A leucine on the first helix of UPF0102 protein PTH_1707, from Pelotomaculum thermopropionicum, lies at the heart of this binding site, in a hydrophobic patch bordered by charged residues. A 94-residue minibinder covers the patch with its strands, loops and a helix. All structures and mutational effects described here come from computation, and none has been measured by experiment.

Target sequence: MADARKLLGRMGEEAAARYLEKKGCRILSRNHCCRLGELDLVVSDGDVLVFVEVRARTGEEYGLAQESITGRKKSRLRLLAWQYLKEKGKTGSMCRFDVIAVLFDREGRVKRLEHFENAF

Starting binder sequence: MRRYRLSSPVGFRFVVREEGDRLVLIDSQDPDAVRPEVLALFLEAMRQGSVDFSDPSGERGRLTFDPDTDTFSLLVVDADGEEMFARFTLEELR

Predicted complex (target, then binder):
Amino acid sequence: MADARKLLGRMGEEAAARYLEKKGCRILSRNHCCRLGELDLVVSDGDVLVFVEVRARTGEEYGLAQESITGRKKSRLRLLAWQYLKEKGKTGSMCRFDVIAVLFDREGRVKRLEHFENAF
Amino acid sequence: MRRYRLSSPVGFRFVVREEGDRLVLIDSQDPDAVRPEVLALFLEAMRQGSVDFSDPSGERGRLTFDPDTDTFSLLVVDADGEEMFARFTLEELR
């Protein structure tokens, strides 16, 4: 059921948002949707707008999130980010793309979190 | 009609209302993640203890409800065999 996987993906996004807030980032948008797709999180890190892709898994494996983003997905995310910037009047802003990988234990708690800055 | 809050340890929450044989979403941080098809799984698990599900993409899962702790356990396995797990605590609202 694709809908159940979407709910689980939102658990990962919530964990990532909490982590970014603790780092001092401000959450600007969650699950920004348009015809082209969805941006998981948009945050500010000082004067930099950060577009964050979140990958979540359960278990013991670590460090696999970077290989799960295809070049086509990266291109789509860049288009979504540009559309977001135009919509918000922020086309002159500094920006970057980050990946956050979240590993959950079987109790639904965050076991490990990796943050890859400037991942693409 | 009975109302419930479901809460994840990571802070994701949604509120539903029981209407006959279905749950209706009345509040959520992300309504698109809590669609009627997912709510039907929660209701079935509440009533039957568990429900197994699958789809044509090869994704499959199980949602289990433990009435002793008022907790749901949701397991989804994608077509590549990757497991994702979540837990929700159920609280009846007044």
């Amino acid at each position: 059921m694709a809908d159940a996987r979407k709910l689980l993906g939102r658990m990962g996004e919530e964990a990532a948002a909490r982590y970014l807030e603790k780092k001092g980032c401000r959450i600007l948008s969650r699950n920004h949707c348009c015809r082209l797709g969805e941006l998981d999180l948009v945050v500010s890190d000082g004067d930099v707008l950060v577009f964050v892709e979140v990958r979540a898994r359960t278990g013991e494996e670590y460090g696999l999130a970077q290989e799960s983003i295809t070049g086509r997905k990266k291109s789509r995310l860049r288009l979504l980010a540009w559309q977001y910037l135009k919509e918000k009047g922020k086309t002159g802003s500094m920006c970057r793309f980050d990946v956050i990988a979240v590993l959950f234990d079987r109790e639904g708690r965050v076991k490990r979190l990796e943050h890859f800055e400037n991942a693409f | 009609m009975r109302r419930y809050r479901l809460s994840s340890p990571v802070g994701f929450r949604f509120v539903v209302r029981e209407e006959g044989d279905r749950l209706v979403l009345i509040d959520s941080q992300d309504p698109d993640a809590v669609r009627p098809e997912v709510l039907a799984l929660f209701l079935e698990a509440m009533r039957q203890g568990s429900v197994d599900f699958s789809d044509p993409s090869g994704e499959r899962g199980r949602l289990t409800f433990d009435p002793d702790t008022d907790t749901f356990s949701l397991l989804v396995v994608d077509a590549d065999g990757e497991e994702m797990f979540a837990r929700f605590t159920l609280e009846e609202l007044r």

Mutations are always in the binder. Each step is compared with the parent sequence, meaning the best design up to that point.

Q: What is the effect of Val10Asp + Leu75Val + Glu83Ala + Met84Arg?

A: The combination is predicted to be severely deleterious and is discarded. In the parent sequence, Val10 nestles against target Met11, Glu14, Ala15 and Phe104, Met84 meets target Leu8 and Ala56, and Glu83 forms a salt bridge with target Arg106. Leu75 has no consistent contact. The variant cannot be placed reliably on the target. Charging two hydrophobic positions and removing a salt bridge are plausible causes, but no single mutation can be blamed.

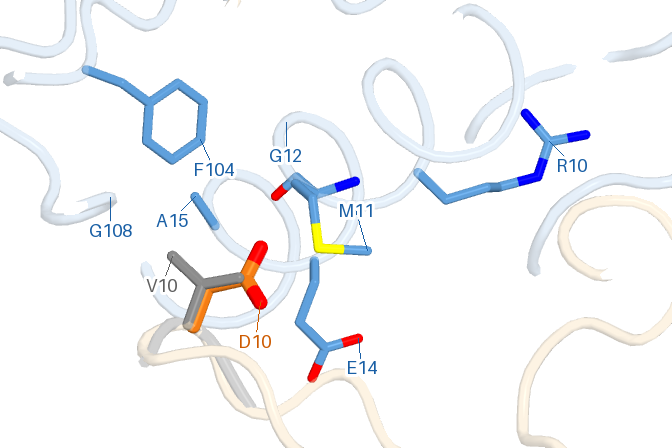
Val10Asp, overlaid on the parent's pose, with the old side chain in gray, the new one in orange and target residues including Met11, Glu14 and Phe104 in blue. Throughout, dashed lines are the polar contacts of just the one model drawn; the text follows the consensus of the predictions, so the two can differ.

Q: How does Pro9Thr + Gln29Pro + Glu37Ser + Leu63Ala fare?

A: This variant is expected to be a stronger binder and becomes the parent sequence. Thr9 keeps proline's loop contact with target Gly108 and adds a hydrogen bond to its backbone. In the binder's helix, Glu37 sits near the like-charged target Asp3, whereas Ser37 hydrogen-bonds to it. Pro29 gives up a hydrogen bond to target Glu14, and position 63 stays out of the interface. Elsewhere, binder Glu59 gains a salt bridge with target Arg5. Less repulsion and the new hydrogen bonds may outweigh the losses, although the contributions cannot be separated.

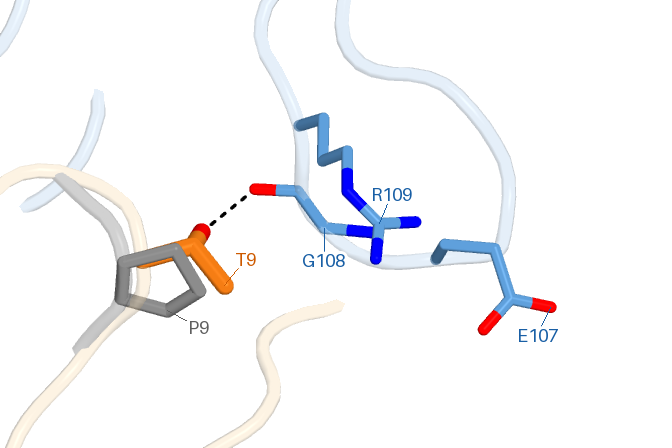
Pro9Thr beside target Glu107, Gly108 and Arg109.

Q: What does Asp32Trp do?

A: It is predicted to be neutral and is not kept. Both residues only graze target Lys6, so this loop position seems too peripheral for size or charge to matter much.

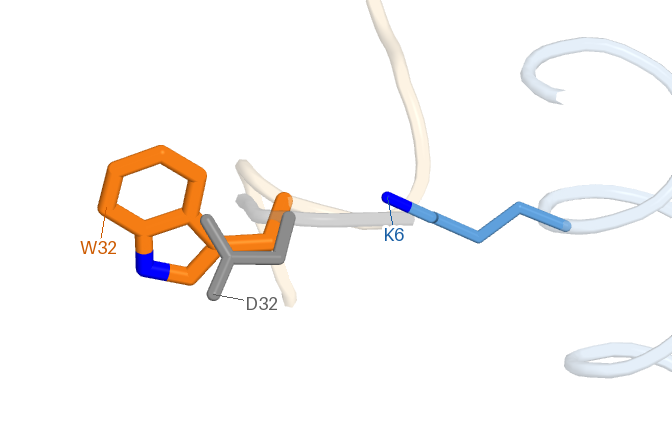
Asp32Trp near target Lys6.

Q: What happens with Met84Leu?

A: The mutation is predicted to stabilize the complex and is carried forward. In this parent sequence, Met84 on the seventh strand contacts only target Leu8. Leucine retains that contact and also reaches target Ala56, Arg57 and Phe104. Its compact, branched side chain probably fills this hollow better than flexible methionine does.

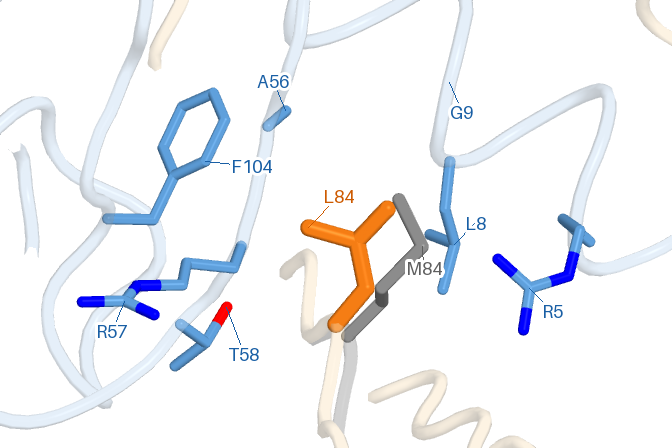
Met84Leu among target Leu8, Ala56, Arg57 and Phe104.

Q: How does Thr9Pro + Pro29Gln + Ser37Glu + Leu84Met compare?

A: With these starting residues restored, the design is expected to be a weaker binder, and the parent sequence stands. Pro9 lacks the hydrogen bond to target Gly108, Glu37 again brings negative charge near target Asp3, and Gln29 merely brushes target Glu14. Met84 contacts target Leu8, Ala56 and Arg57 but misses Phe104. The result agrees with the earlier gains without showing which reversal costs most.

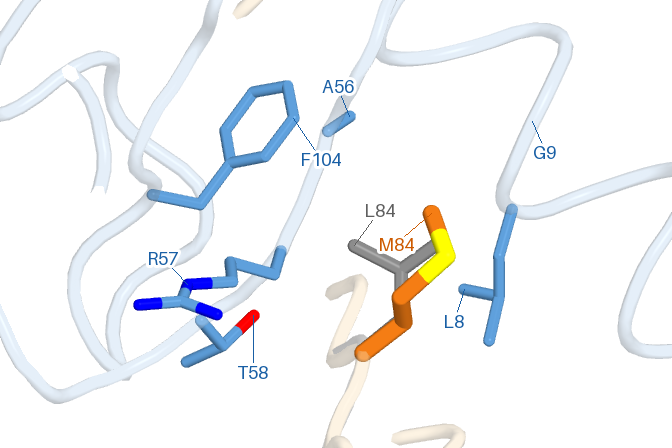
Leu84Met with target Leu8, Ala56, Arg57 and Phe104.

Q: What follows from Asp30Ala + Glu59Met + Glu83Arg + Phe88Tyr?

A: This step is predicted to destabilize the complex greatly and is dropped. The binder's Asp30, Glu59 and Glu83 form salt bridges with target Arg10, Arg5 and Arg106, respectively, while Phe88 rests on target Leu7 and Met11. No dependable bound arrangement emerges, so the new contacts are unknown. Stripping acids from a surface that faces arginines is a likely problem, and tyrosine's hydroxyl may also suit the nonpolar patch poorly.

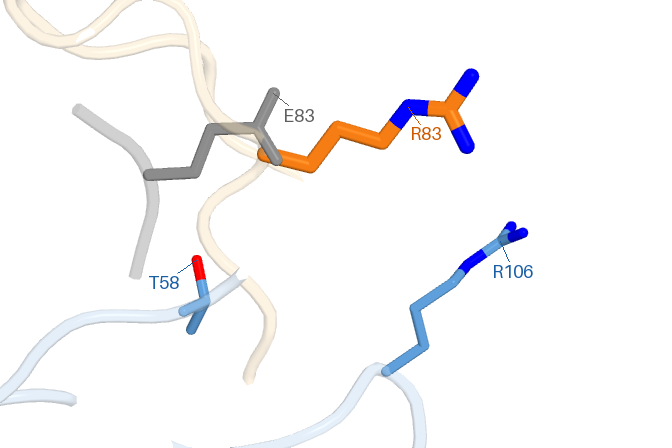
Glu83Arg with target Thr58 and Arg106.

Q: What is the outcome of Leu41Tyr + Phe85Asn + Ala86Leu + Phe88Tyr?

A: The variant is expected to be a much weaker binder and is set aside. In the parent sequence, Phe85 lies against target Thr58, Arg106 and Glu107, Ala86 skims target Leu8 and Met11, and Phe88 covers target Leu7 and Met11. Leu41 makes no lasting contact. The variant's position on the target is too uncertain to interpret. Added bulk and polarity along the seventh strand may spoil its fit. Phe88Tyr has now appeared in two large losses, but neither isolates it.

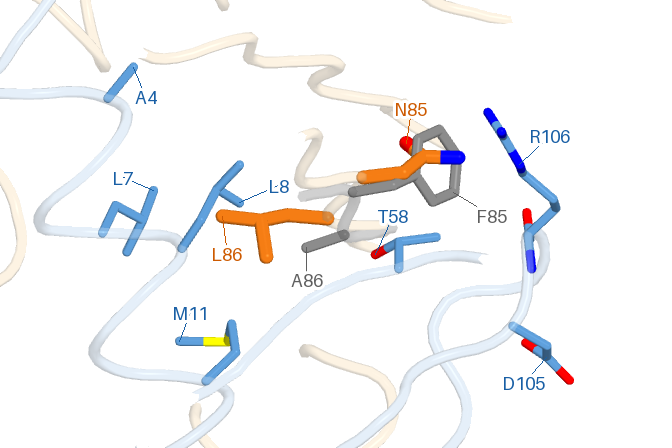
Phe85Asn + Ala86Leu, overlaid on the parent's pose, near target Leu8, Met11, Thr58 and Arg106.

Q: How does the design respond to Leu84Trp?

A: The mutation is predicted to be deleterious, so leucine stays. Tryptophan still contacts target Leu8 and Ala56 and adds Arg5, but loses Arg57 and Phe104. Binder Asp30 also loses its hydrogen bond to target Asn31. The large ring probably cannot settle into the same hollow. Of the three hydrophobic residues tried here, only leucine reaches target Phe104, which suggests that shape matters more than bulk.

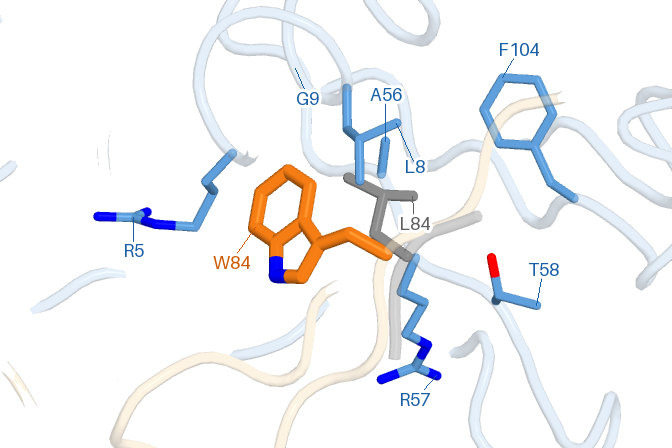
Leu84Trp among target Arg5, Leu8, Ala56, Arg57 and Phe104.

Q: What is the effect of Leu74Met?

A: It is predicted to be neutral, leaving the parent sequence unchanged. On the sixth strand, leucine touches target Ala4 and Leu8, while methionine keeps only Leu8. Binder Ala86 gains a contact with that same target leucine, so the patch apparently remains adequately covered.

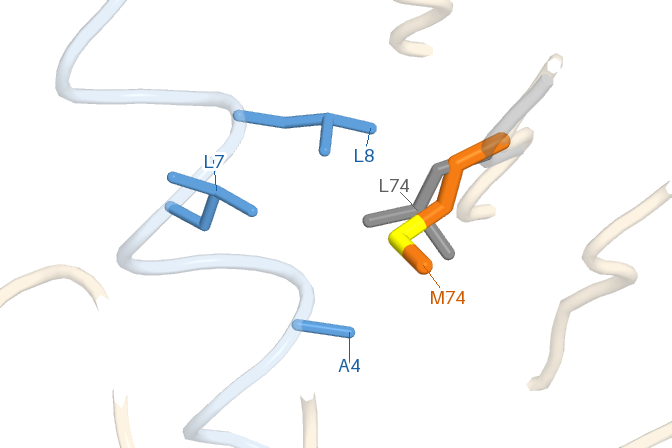
Leu74Met facing target Ala4, Leu7 and Leu8.

Q: What does Phe85Leu do?

A: This mutation is predicted to be beneficial and joins the parent sequence. Leucine preserves both the packing and the backbone hydrogen bond with target Thr58, while giving up the ring's contacts with target Arg106 and Glu107. Nearby, binder Arg87 gains a hydrogen bond to the backbone of target Arg106. A smaller side chain may let the strand sit more comfortably against this target loop.

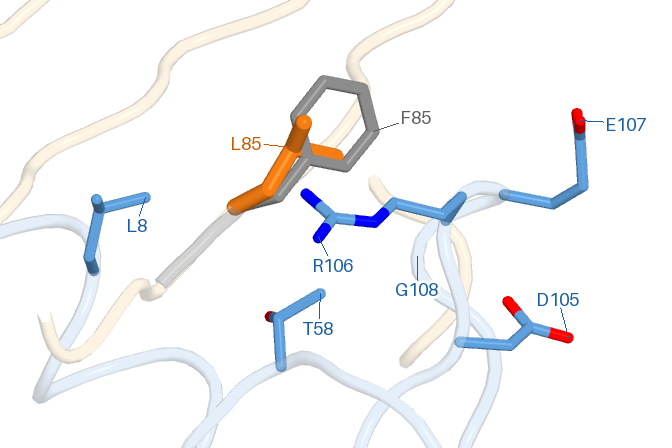
Phe85Leu beside target Thr58, Arg106 and Glu107.

Q: How does Val76Leu fare?

A: The variant is expected to be neither a stronger nor a weaker binder, and valine stays. Either side chain contacts target Ala4, Arg5 and Leu8 from the sixth strand. There seems to be room for the extra carbon, but it finds no new partner.

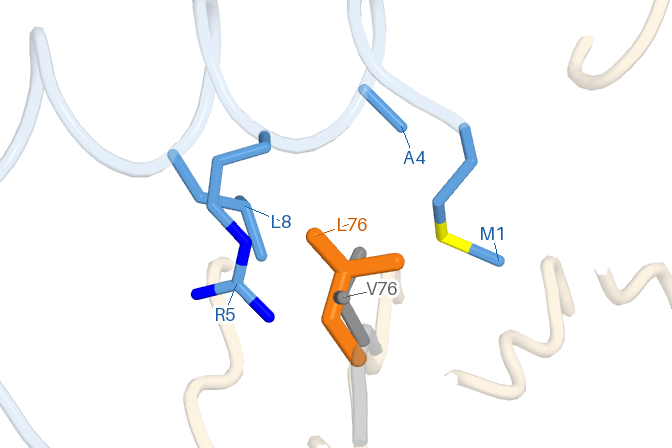
Val76Leu facing target Ala4, Arg5 and Leu8.

Q: What happens with Glu82Asp?

A: The change is predicted to be neutral and is not adopted. Glu82 has only glancing contact with target Arg5 and Arg57, and the shorter aspartate has no regular partner. The charge is conserved, and there is probably little to lose.

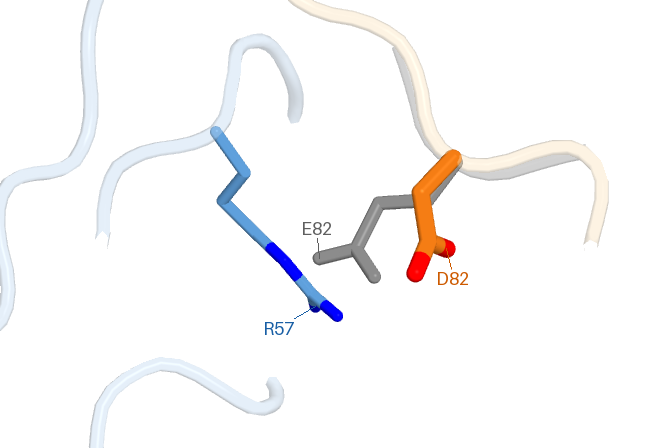
Glu82Asp near target Arg57.

Q: What is the outcome of Val38Ala?

A: It is predicted to leave the stability of the complex about the same, so valine remains. In the binder's helix, alanine keeps the contact with target Asp3 but loses target Ala4. Neighboring Ser37 gains a backbone hydrogen bond to target Asp3, which may compensate.

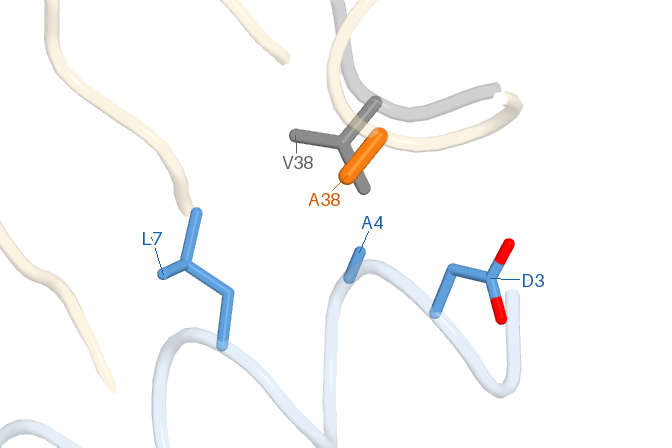
Val38Ala beside target Asp3, Ala4 and Leu7.

Q: How does Arg35Lys compare?

A: This swap is predicted to be neutral and is not carried forward. Both long, positively charged side chains lean on target Asp3 from a binder loop, so they appear interchangeable. A new contact between binder Val76 and target Met1 brings no evident advantage.

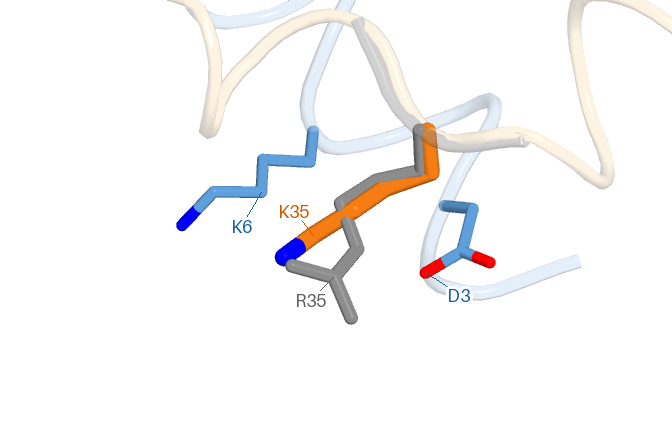
Arg35Lys near target Asp3 and Lys6.

Q: What follows from Phe12Glu + Arg35Asn + Asp55Phe + Arg87Asn?

A: The design is expected to be a far weaker binder and is discarded. Phe12 sits against target Arg10 and Met11, which Glu12 scarcely reaches, and Asn35 largely loses arginine's contact with target Asp3. Position 55 shifts from target Met1 to Ala2 and Ala4. Asn87 keeps the hydrogen bond to the backbone of target Arg106 but forfeits the salt bridge with target Glu107. Binder Glu59 and Glu82 also end up near like charges, target Asp3 and Glu67. Poorer packing and poorer charge pairing may both contribute, in unknown shares.

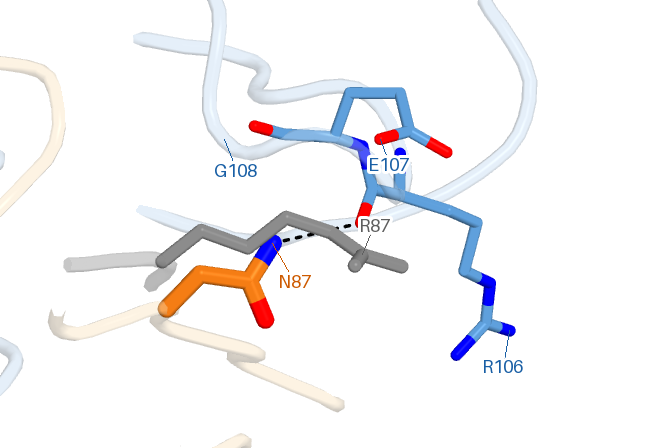
Arg87Asn with target Arg106, Glu107 and Gly108.

Q: What does Glu83Val do?

A: It is predicted to destabilize the complex sharply, so glutamate stays. Glu83 ties the seventh strand to the target through a main-chain hydrogen bond with target Thr58 and a salt bridge with target Arg106. Valine loses both and simply rests against Thr58. Farther away, binder Thr9 loses its hydrogen bond to target Gly108, and binder Phe42 parts from target Leu7. Binder Asp78 pairs with target Arg106 instead, without making up the loss. Glu83 therefore seems to help position the whole binder, which fits the large losses in the steps containing Glu83Ala and Glu83Arg.

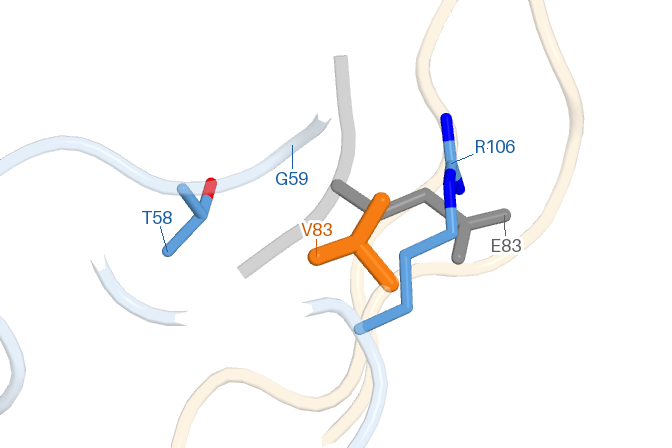
Glu83Val, with the parent binder overlaid on the new pose, near target Thr58, Gly59 and Arg106.

The best design overall carries Pro9Thr + Gln29Pro + Glu37Ser + Leu63Ala + Met84Leu + Phe85Leu. It is expected to be a much stronger binder than the starting design, and its interface is modelled with confidence.

Final binder sequence: MRRYRLSSTVGFRFVVREEGDRLVLIDSPDPDAVRPSVLALFLEAMRQGSVDFSDPSGERGRATFDPDTDTFSLLVVDADGEELLARFTLEELR

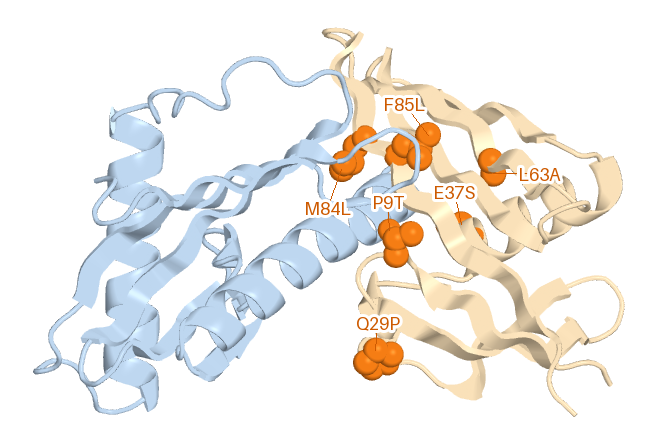
The final complex, with the target in pale blue, the binder in pale orange and side chains that differ from the start as orange spheres.

Against this target, the predictions most clearly favor a binder strand with glutamate at 83 to pair with target Arg106, leucine at 84 to fit between target Leu8 and Phe104, and leucine over phenylalanine at 85, beside target Thr58. The favored design also covers the target helix, from Ala4 to Met11, with hydrophobic side chains at binder positions 10, 12, 74, 76 and 88.

Less directly, the combined mutations favor small hydrogen-bonding residues at binder positions 9 and 37, acids at 30 and 59 facing target Arg10 and Arg5, and arginine at 87 facing target Glu107. Binder positions 32, 35, 38, 74, 76 and 82 tolerate the single substitutions tried. The predictions argue against losing the acid at 83 or placing tryptophan at 84 and, more tentatively, against putting charges on the hydrophobic patch or an acid beside target Asp3.